# Designing a helical minibinder against an SMI1/KNR4 family protein

The target, an SMI1/KNR4 family protein from Streptomyces: MASSQLPPGWTLEEIRRVSGDREARPLHTARVVTGWPVQSGRLRPEIVLGFHDLCLVKAVNDEDWYMGSLNDDGSVTCWSVYGNFYDALRGL

The starting binder, 77 residues long: NDLSKAEVEETFQILANMVRLHYKHVLILEAQGASPEIIQQAKDNYKAAIQILLDFLAMAEEQRRRRRANGDDDDDN

Predicted complex (target, then binder):
């Protein structure tokens, strides 16, 4: 899928308001997403949101949300995990 | 100098928290309408914090790989 998605029930304006990040935006999922230290493999991203150079990622078949950083090559390295989107958004 | 599994986790948490604090500082300065120079310095500090975290993760992965290659299995205490 070459499109960008938002979490169900959320608008971009709500995400920007809650995070305080006026530049928050959805990113395309056609990118390499990897985890550390708990996830050493690749994630299958379903939703990727950008907050300056931080990212929140929802992976296919995974109920958790991952926080990571956007690398210069467009890949994302994830290093924190949250049980739901609101907690991840507050963890920014 | 090798870190224990627990020390790796603790250091990771500290560095990840520093990244988030620098990020919040950028957001605060932007909301306050700080000068472009002050905001840019905060953004530079924030990107530096990200790089420090990523460098640590790479070092921790190399330590883990070396220990496994040498058969050195440490338990965290």
């Amino acid at each position: 899928m070459a499109s960008s998605q938002l979490p169900p029930g959320w608008t971009l304006e709500e995400i920007r308001r809650v995070s305080g990040d006026r530049e928050a935006r959805p990113l395309h999922t056609a990118r390499v997403v990897t985890g550390w230290p708990v996830q050493s493999g690749r994630l299958r991203p379903e939703i990727v949101l950008g907050f300056h150079d931080l990212c929140l990622v929802k992976a296919v078949n995974d109920e958790d949300w991952y926080m990571g950083s956007l690398n210069d090559d467009g890949s994302v390295t994830c290093w924190s995990v949250y049980g739901n989107f609101y907690d991840a958004l507050r963890g920014l | 100098n090798d870190l224990s599994k627990a020390e790796v986790e603790e250091t990771f948490q500290i560095l990840a928290n520093m990244v988030r604090l620098h990020y919040k500082h950028v957001l605060i300065l932007e909301a306050q309408g700080a000068s472009p120079e002050i905001i840019q310095q905060a953004k530079d500090n924030y990107k530096a914090a990200i790089q420090i975290l990523l460098d640590f993760l790479a070092m921790a992965e190399e330590q883990r790989r070396r220990r496994r290659a040498n058969g050195d299995d440490d338990d965290d205490n």

The binder meets the site with two helices. Helix 1 runs from the target's Trp36 and Trp79 to a patch formed by Asp21, Phe51, His52, Leu54 and the C-terminal Leu92. Helix 2 lies alongside, reaching from the target's His52 and Asp53 past Ser69 and Thr77 to the same tryptophans.

All structures and binding changes here are computed by a model, not measured. Each round makes one mutation in the running best, which at first is the starting binder.

## Around the target's Trp79 and Ser69

In round 1, the A16K variant is predicted to engage the target far more strongly than the starting binder does. Ala16, in helix 1, packs on the target's Trp79. Lysine keeps that contact and adds a hydrogen bond to the target's Ser80. Its long chain can lie against a ring while its charged tip reaches a polar partner, which probably suits this spot. Elsewhere, the binder's Arg20 gains a hydrogen bond to the backbone of target Arg90, and its Glu61 gains one to target Gln39. A16K is carried forward.

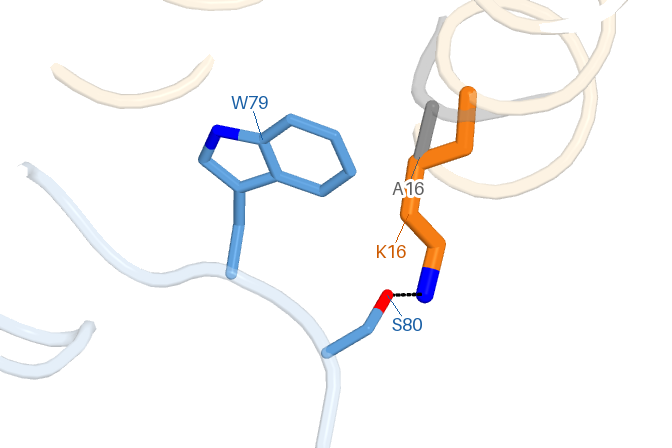
A16K beside the target's Trp79 and Ser80, with the old side chain in gray, the new one in orange and target residues in blue. Throughout, dashed lines are the polar contacts of just the one model drawn; the description keeps to bonds found in a majority of the models.

Round 2 makes L57I, and the computed verdict is neutral for binding. Either isomer at this helix 2 position packs on the target's Trp36 and Trp79. A backbone hydrogen bond to Trp36 disappears and nearby contacts rearrange, but the hydrophobic cover remains. Leucine stays.

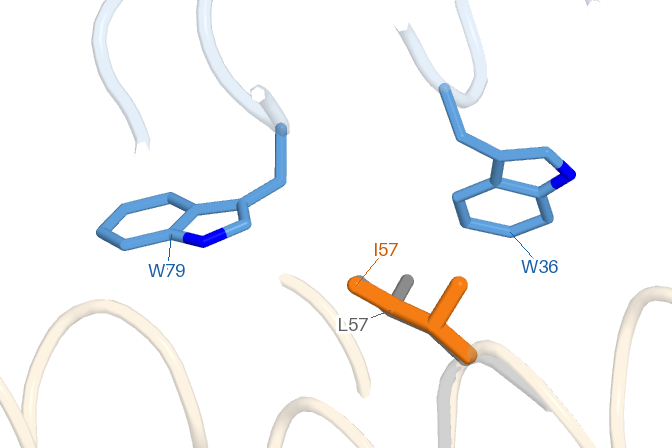
L57I with the target's Trp36 and Trp79.

I50T, in round 3, is expected to lower affinity and is not kept. Ile50, in helix 2, lightly brushes the target's Asp53 and Ser69, and threonine brushes only Ser69. The binder's Arg20 also loses its hold on target Arg90 and Leu92. These changes do not settle the cause, but a smaller, polar side chain may support the surrounding packing less well.

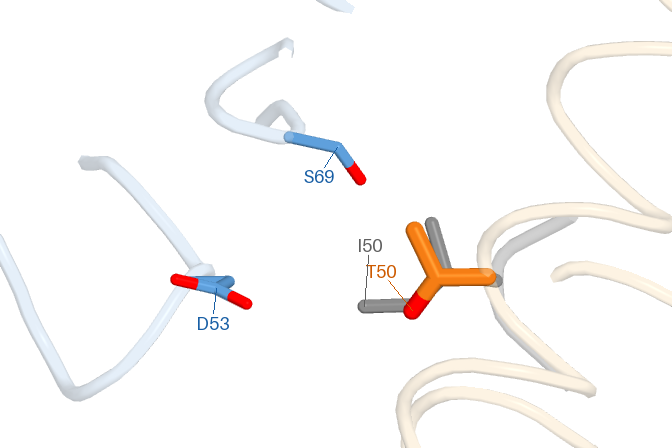
I50T with the target's Asp53 and Ser69.

## The binder's N-terminal end

The likely effect of T11I, in round 4, is that binding gets neither stronger nor weaker. Neither side chain at this helix 1 position makes lasting contact with the target, so the added hydrophobic surface has no partner there. Threonine stays.

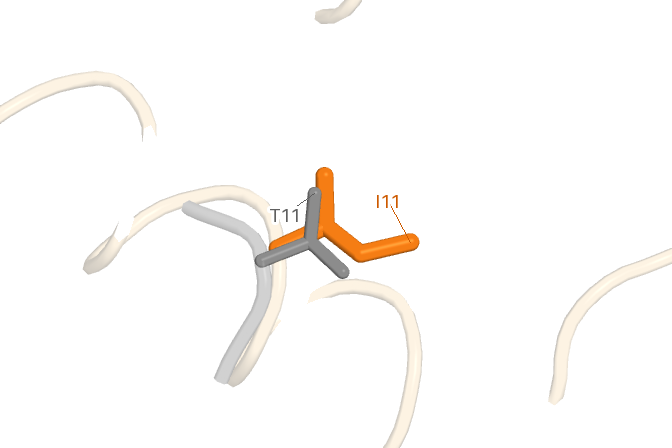
T11I, with no target residue close enough to be drawn.

With S4T in place in round 5, modelled binding is about the same as for the running best. This loop position is away from the target with either residue, and the mutation is set aside.

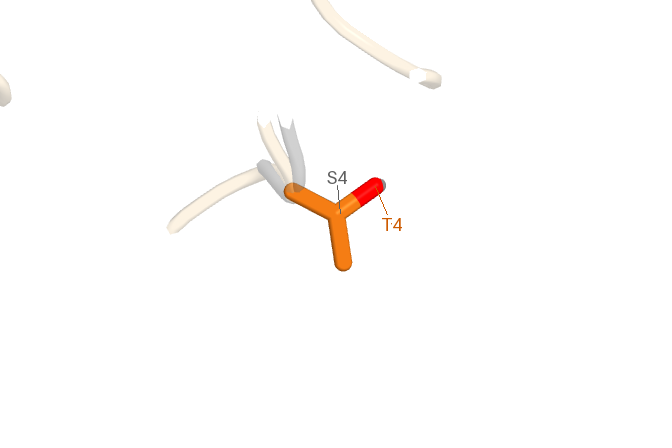
S4T, with no target residue near enough to show.

## Along helix 2

Round 6 sets Y46F against the running best, and its predicted binding is superior. The binder's Tyr46 packs on the target's His52 and hydrogen-bonds to the backbone of target Leu54. Phenylalanine gives up that bond and packs on the target's Asp53 and Leu54. A hydroxyl pays a price for leaving water, and this one may not earn it back. Y46F joins A16K in the running best.

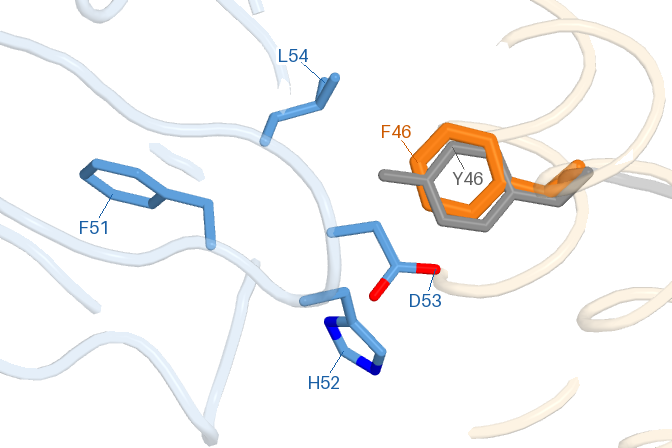
Y46F with the target's Phe51, His52, Asp53 and Leu54.

In round 7, the R64E variant is predicted to bind as strongly as the running best. The binder's Arg64 only grazes the target's Pro37 and Gln39, and glutamate makes no steady contact. Charge seems to matter little at this edge, and arginine stays.

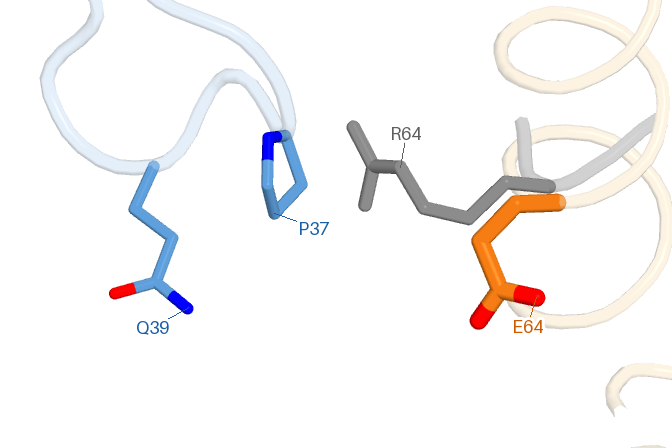
R64E near the target's Pro37 and Gln39.

Round 8 brings K43R, which the model judges neutral for binding. The binder's Lys43 just reaches the target's His52, whereas arginine hydrogen-bonds to it and forms a salt bridge with target Glu23. Polar pairs at a rim compete with water, which may explain why they bring no gain. Lysine stays.

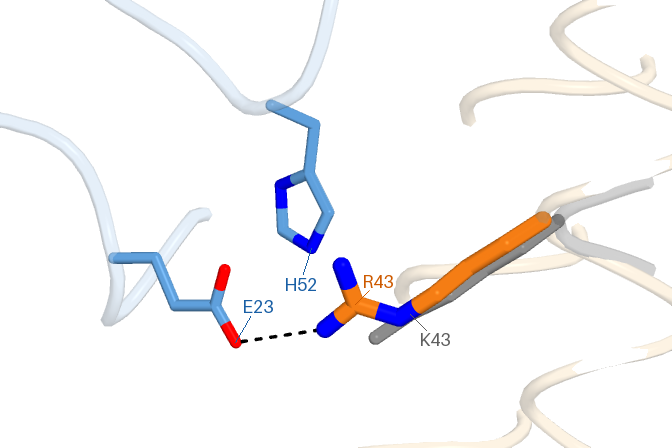
K43R with the target's Glu23 and His52.

L54I, in round 9, is expected to leave affinity intact. The binder's Leu54 packs on the target's Thr77, and isoleucine does the same, so the branching appears unimportant. The running best is unchanged.

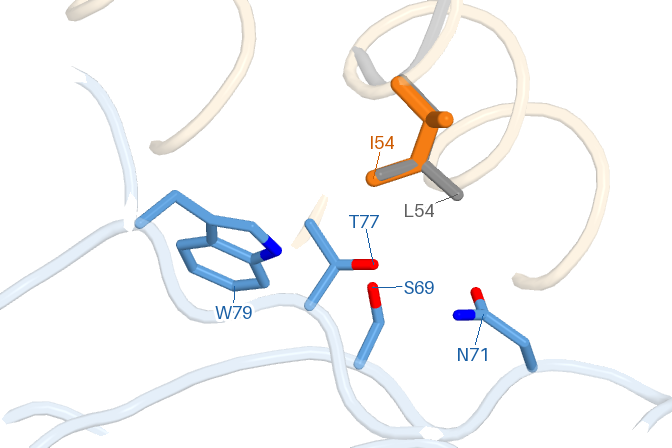
L54I with the target's Ser69, Asn71, Thr77 and Trp79.

For R65N, in round 10, the likely result is no change in binding strength. The binder's Arg65 has no regular partner on the target, and asparagine only skims target Gln39. A backbone hydrogen bond appears between binder Leu57 and target Trp36 without evident benefit. Arginine stays.

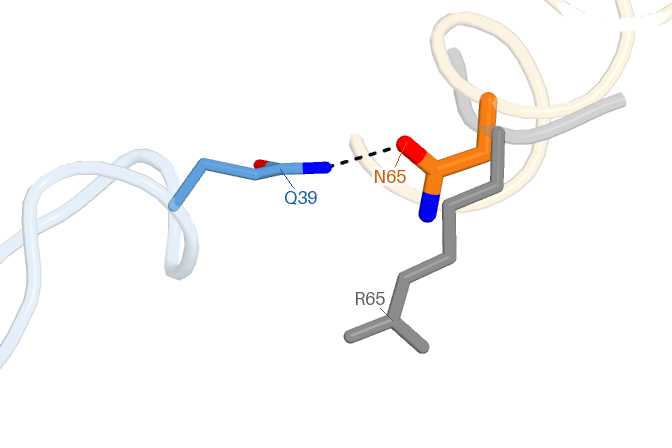
R65N near the target's Gln39.

## Facing the target's C-terminus

With K24R in round 11, computed binding matches that of the running best. Lys24, in helix 1, hydrogen-bonds to the backbone of the target's Leu92. Arginine keeps this bond and also reaches the backbone of target Ser19, but the extra link apparently adds little. The mutation is not adopted.

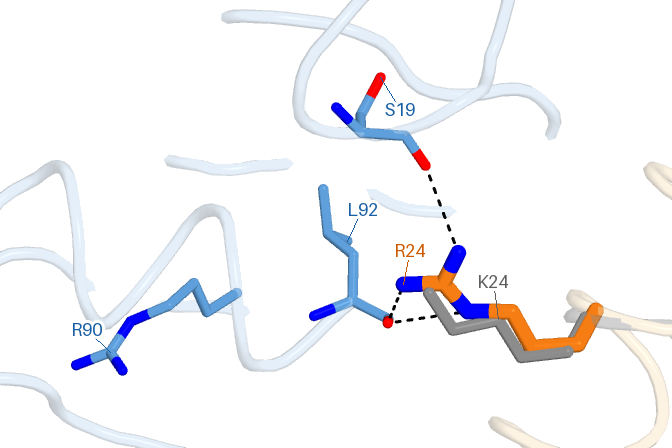
K24R with the target's Ser19, Arg90 and Leu92.

Round 12 compares K16R with the running best, and their predicted binding is indistinguishable. Arginine still packs on the target's Trp79 but bonds to the backbone of target Gly91 instead of Ser80. The binder's Arg20 loses its bonds to target Arg90 and Leu92. The gain in round 1 therefore seems to reflect a long, positive side chain on Trp79 more than any particular hydrogen bond. Lysine stays.

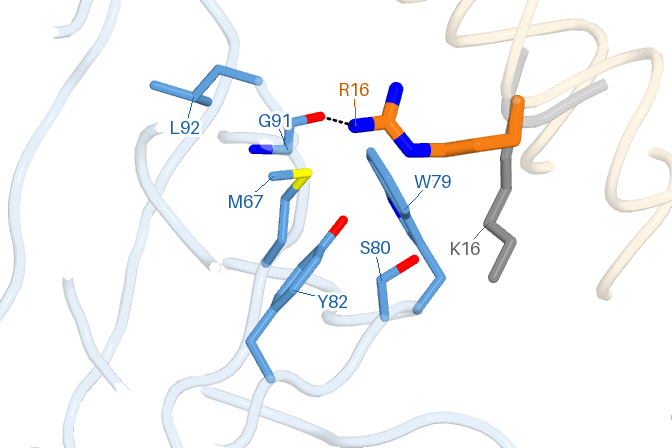
K16R with the target's Trp79, Ser80, Gly91 and Leu92.

## The rim near the target's His52 and the Trp36 edge

In round 13, the F46L variant is predicted to hold the target as well as the running best does. The binder's Phe46 packs on target Asp53 and Leu54, while leucine only brushes His52 and Asp53. The binder's Val19 and Val26 pick up packing on target Leu54 and His52, respectively, perhaps compensating. Read with round 6, this suggests that position 46 prefers a nonpolar side chain but needs no ring. Phenylalanine stays.

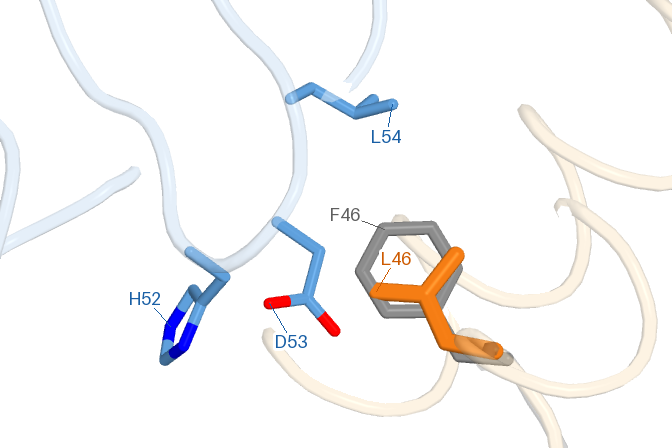
F46L with the target's His52, Asp53 and Leu54.

Round 14 tests E61I, and the modelled effect on binding is neutral. Glu61, in helix 2, sits loosely against the target's Trp36, Pro37 and Gln39. Isoleucine packs on Trp36, a reasonable chemical match, yet the contact may be too peripheral to count. Glutamate stays.

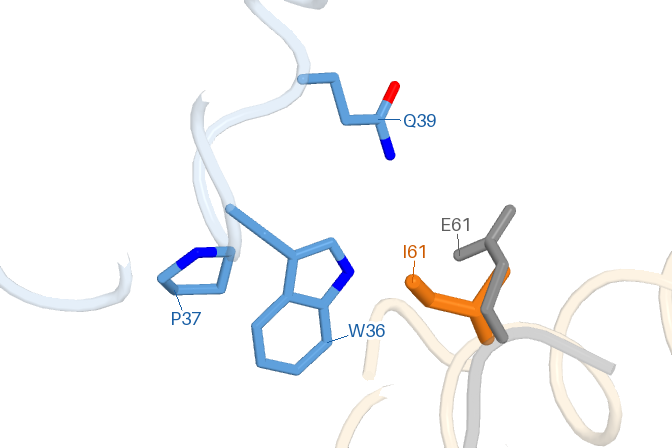
E61I with the target's Trp36, Pro37 and Gln39.

K43D, in round 15, is expected to preserve affinity. The binder trades its faint contact with target His52 for a negative charge near target Asp53. Meanwhile its Lys47 switches salt bridges from target Asp72 to Asp53, which may offset the repulsion. Position 43 thus tolerates either charge, and lysine stays.

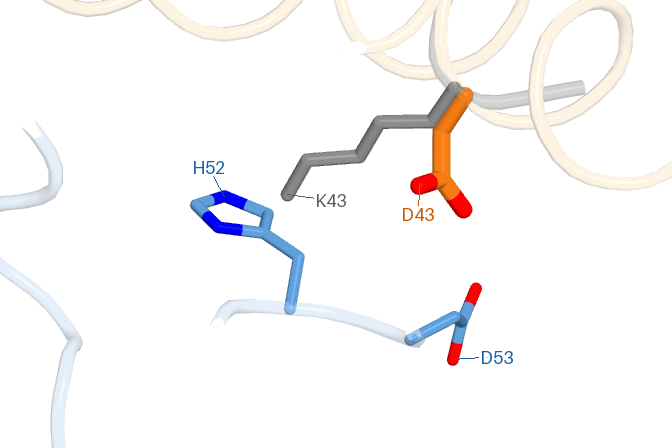
K43D with the target's His52 and Asp53.

## Along helix 1

E30R, in round 16, most likely leaves binding neither stronger nor weaker. The binder's Glu30 hydrogen-bonds to the target's His52 but sits near the like-charged target Glu23. Arginine gives up the hydrogen bond and turns the repulsion into a salt bridge. These effects may cancel, or both may be weak in water. Glutamate stays.

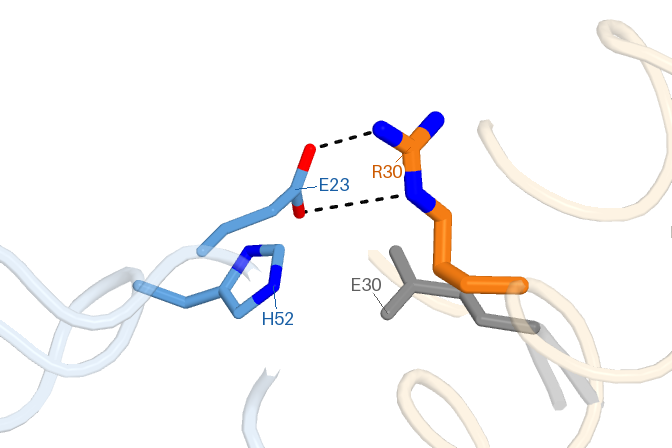
E30R with the target's Glu23 and His52.

With Y23R in round 17, predicted binding is weaker than for the running best. The binder's Tyr23 packs among the target's Asp21, Phe51, His52, Leu54 and Leu92, and hydrogen-bonds to Asp21. Arginine forms a salt bridge with Asp21 and keeps some packing, but loses Phe51 and His52. A flexible, charged chain probably cannot fill this partly hydrophobic patch as the ring does. Tyrosine stays.

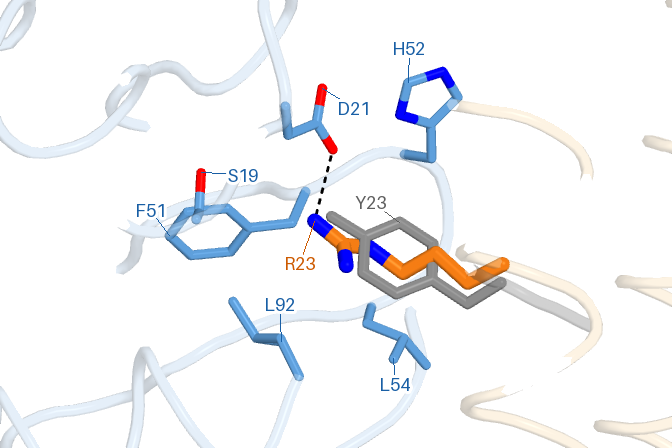
Y23R with the target's Asp21, Phe51, His52, Leu54 and Leu92.

Round 18 sets F12A against the running best, and the model cannot separate them on binding. The binder's Phe12 packs on the target's Trp36 and Trp79, and alanine loses both. The contacts do not explain this tolerance, although the binder's Leu57 still covers both rings. Phenylalanine stays.

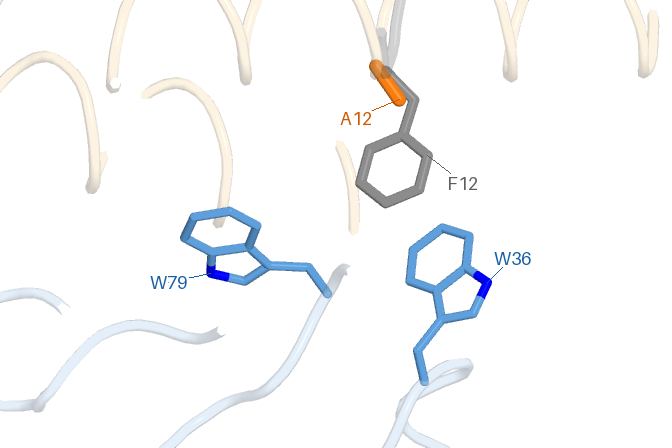
F12A with the target's Trp36 and Trp79.

In round 19, the K24G variant is predicted to engage the target as strongly as the running best does. Glycine loses the hydrogen bond to target Leu92, as does the binder's Arg20, while binder Lys16 gains one to target Tyr82 and binder Ile50 packs on target Leu54. Together with round 11, this suggests that the side chain at position 24 contributes little. Lysine stays.

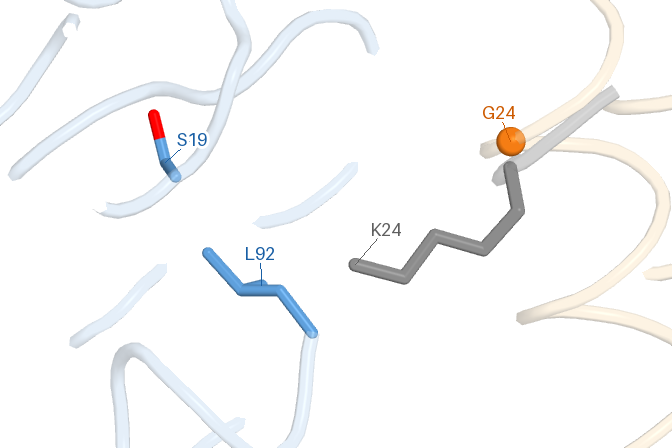
K24G with the target's Ser19 and Leu92.

## The whole interface

The best design overall is A16K+Y46F, with this sequence: NDLSKAEVEETFQILKNMVRLHYKHVLILEAQGASPEIIQQAKDNFKAAIQILLDFLAMAEEQRRRRRANGDDDDDN

It is predicted to bind far more strongly than the starting binder, and its interface is modelled with confidence.

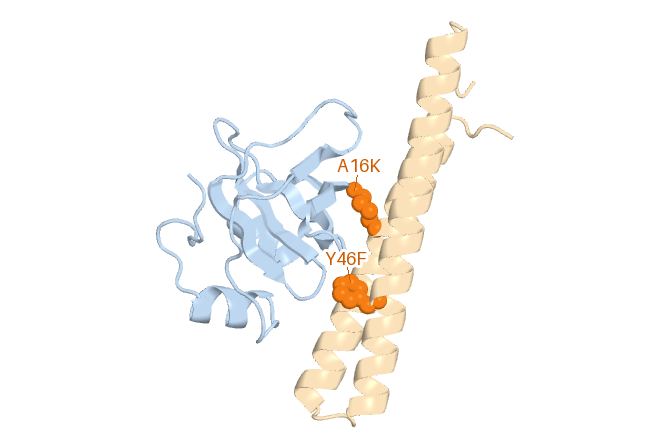
The whole final complex, with the target in pale blue, the binder in pale orange and the side chains that differ from the start as orange spheres.

The predictions favor a long, positive side chain at binder position 16, lysine or arginine, lying on the target's Trp79. At position 23 they favor tyrosine, with its ring against the target's Phe51, His52, Leu54 and Leu92 and its hydroxyl available to Asp21. Position 46 does best with nonpolar phenylalanine or leucine beside the target's Asp53, and position 50 with isoleucine near the target's Ser69.

Leucine and isoleucine serve equally at binder positions 54 and 57, which cover the target's Thr77 and its tryptophans. The binder's Arg20 and Leu53 also make contacts but are never mutated, so their needs remain open. Positions 12 and 24 tolerate much smaller residues, each tested alone.

The choices to avoid, according to the predictions, are alanine at 16, arginine at 23, tyrosine at 46 and threonine at 50. New salt bridges from positions 30 and 43 and charge changes at the end of helix 2 bring no computed gain, so the predictions favor attention to how side chains fit around the target's Trp79 and its patch from Phe51 to Leu54.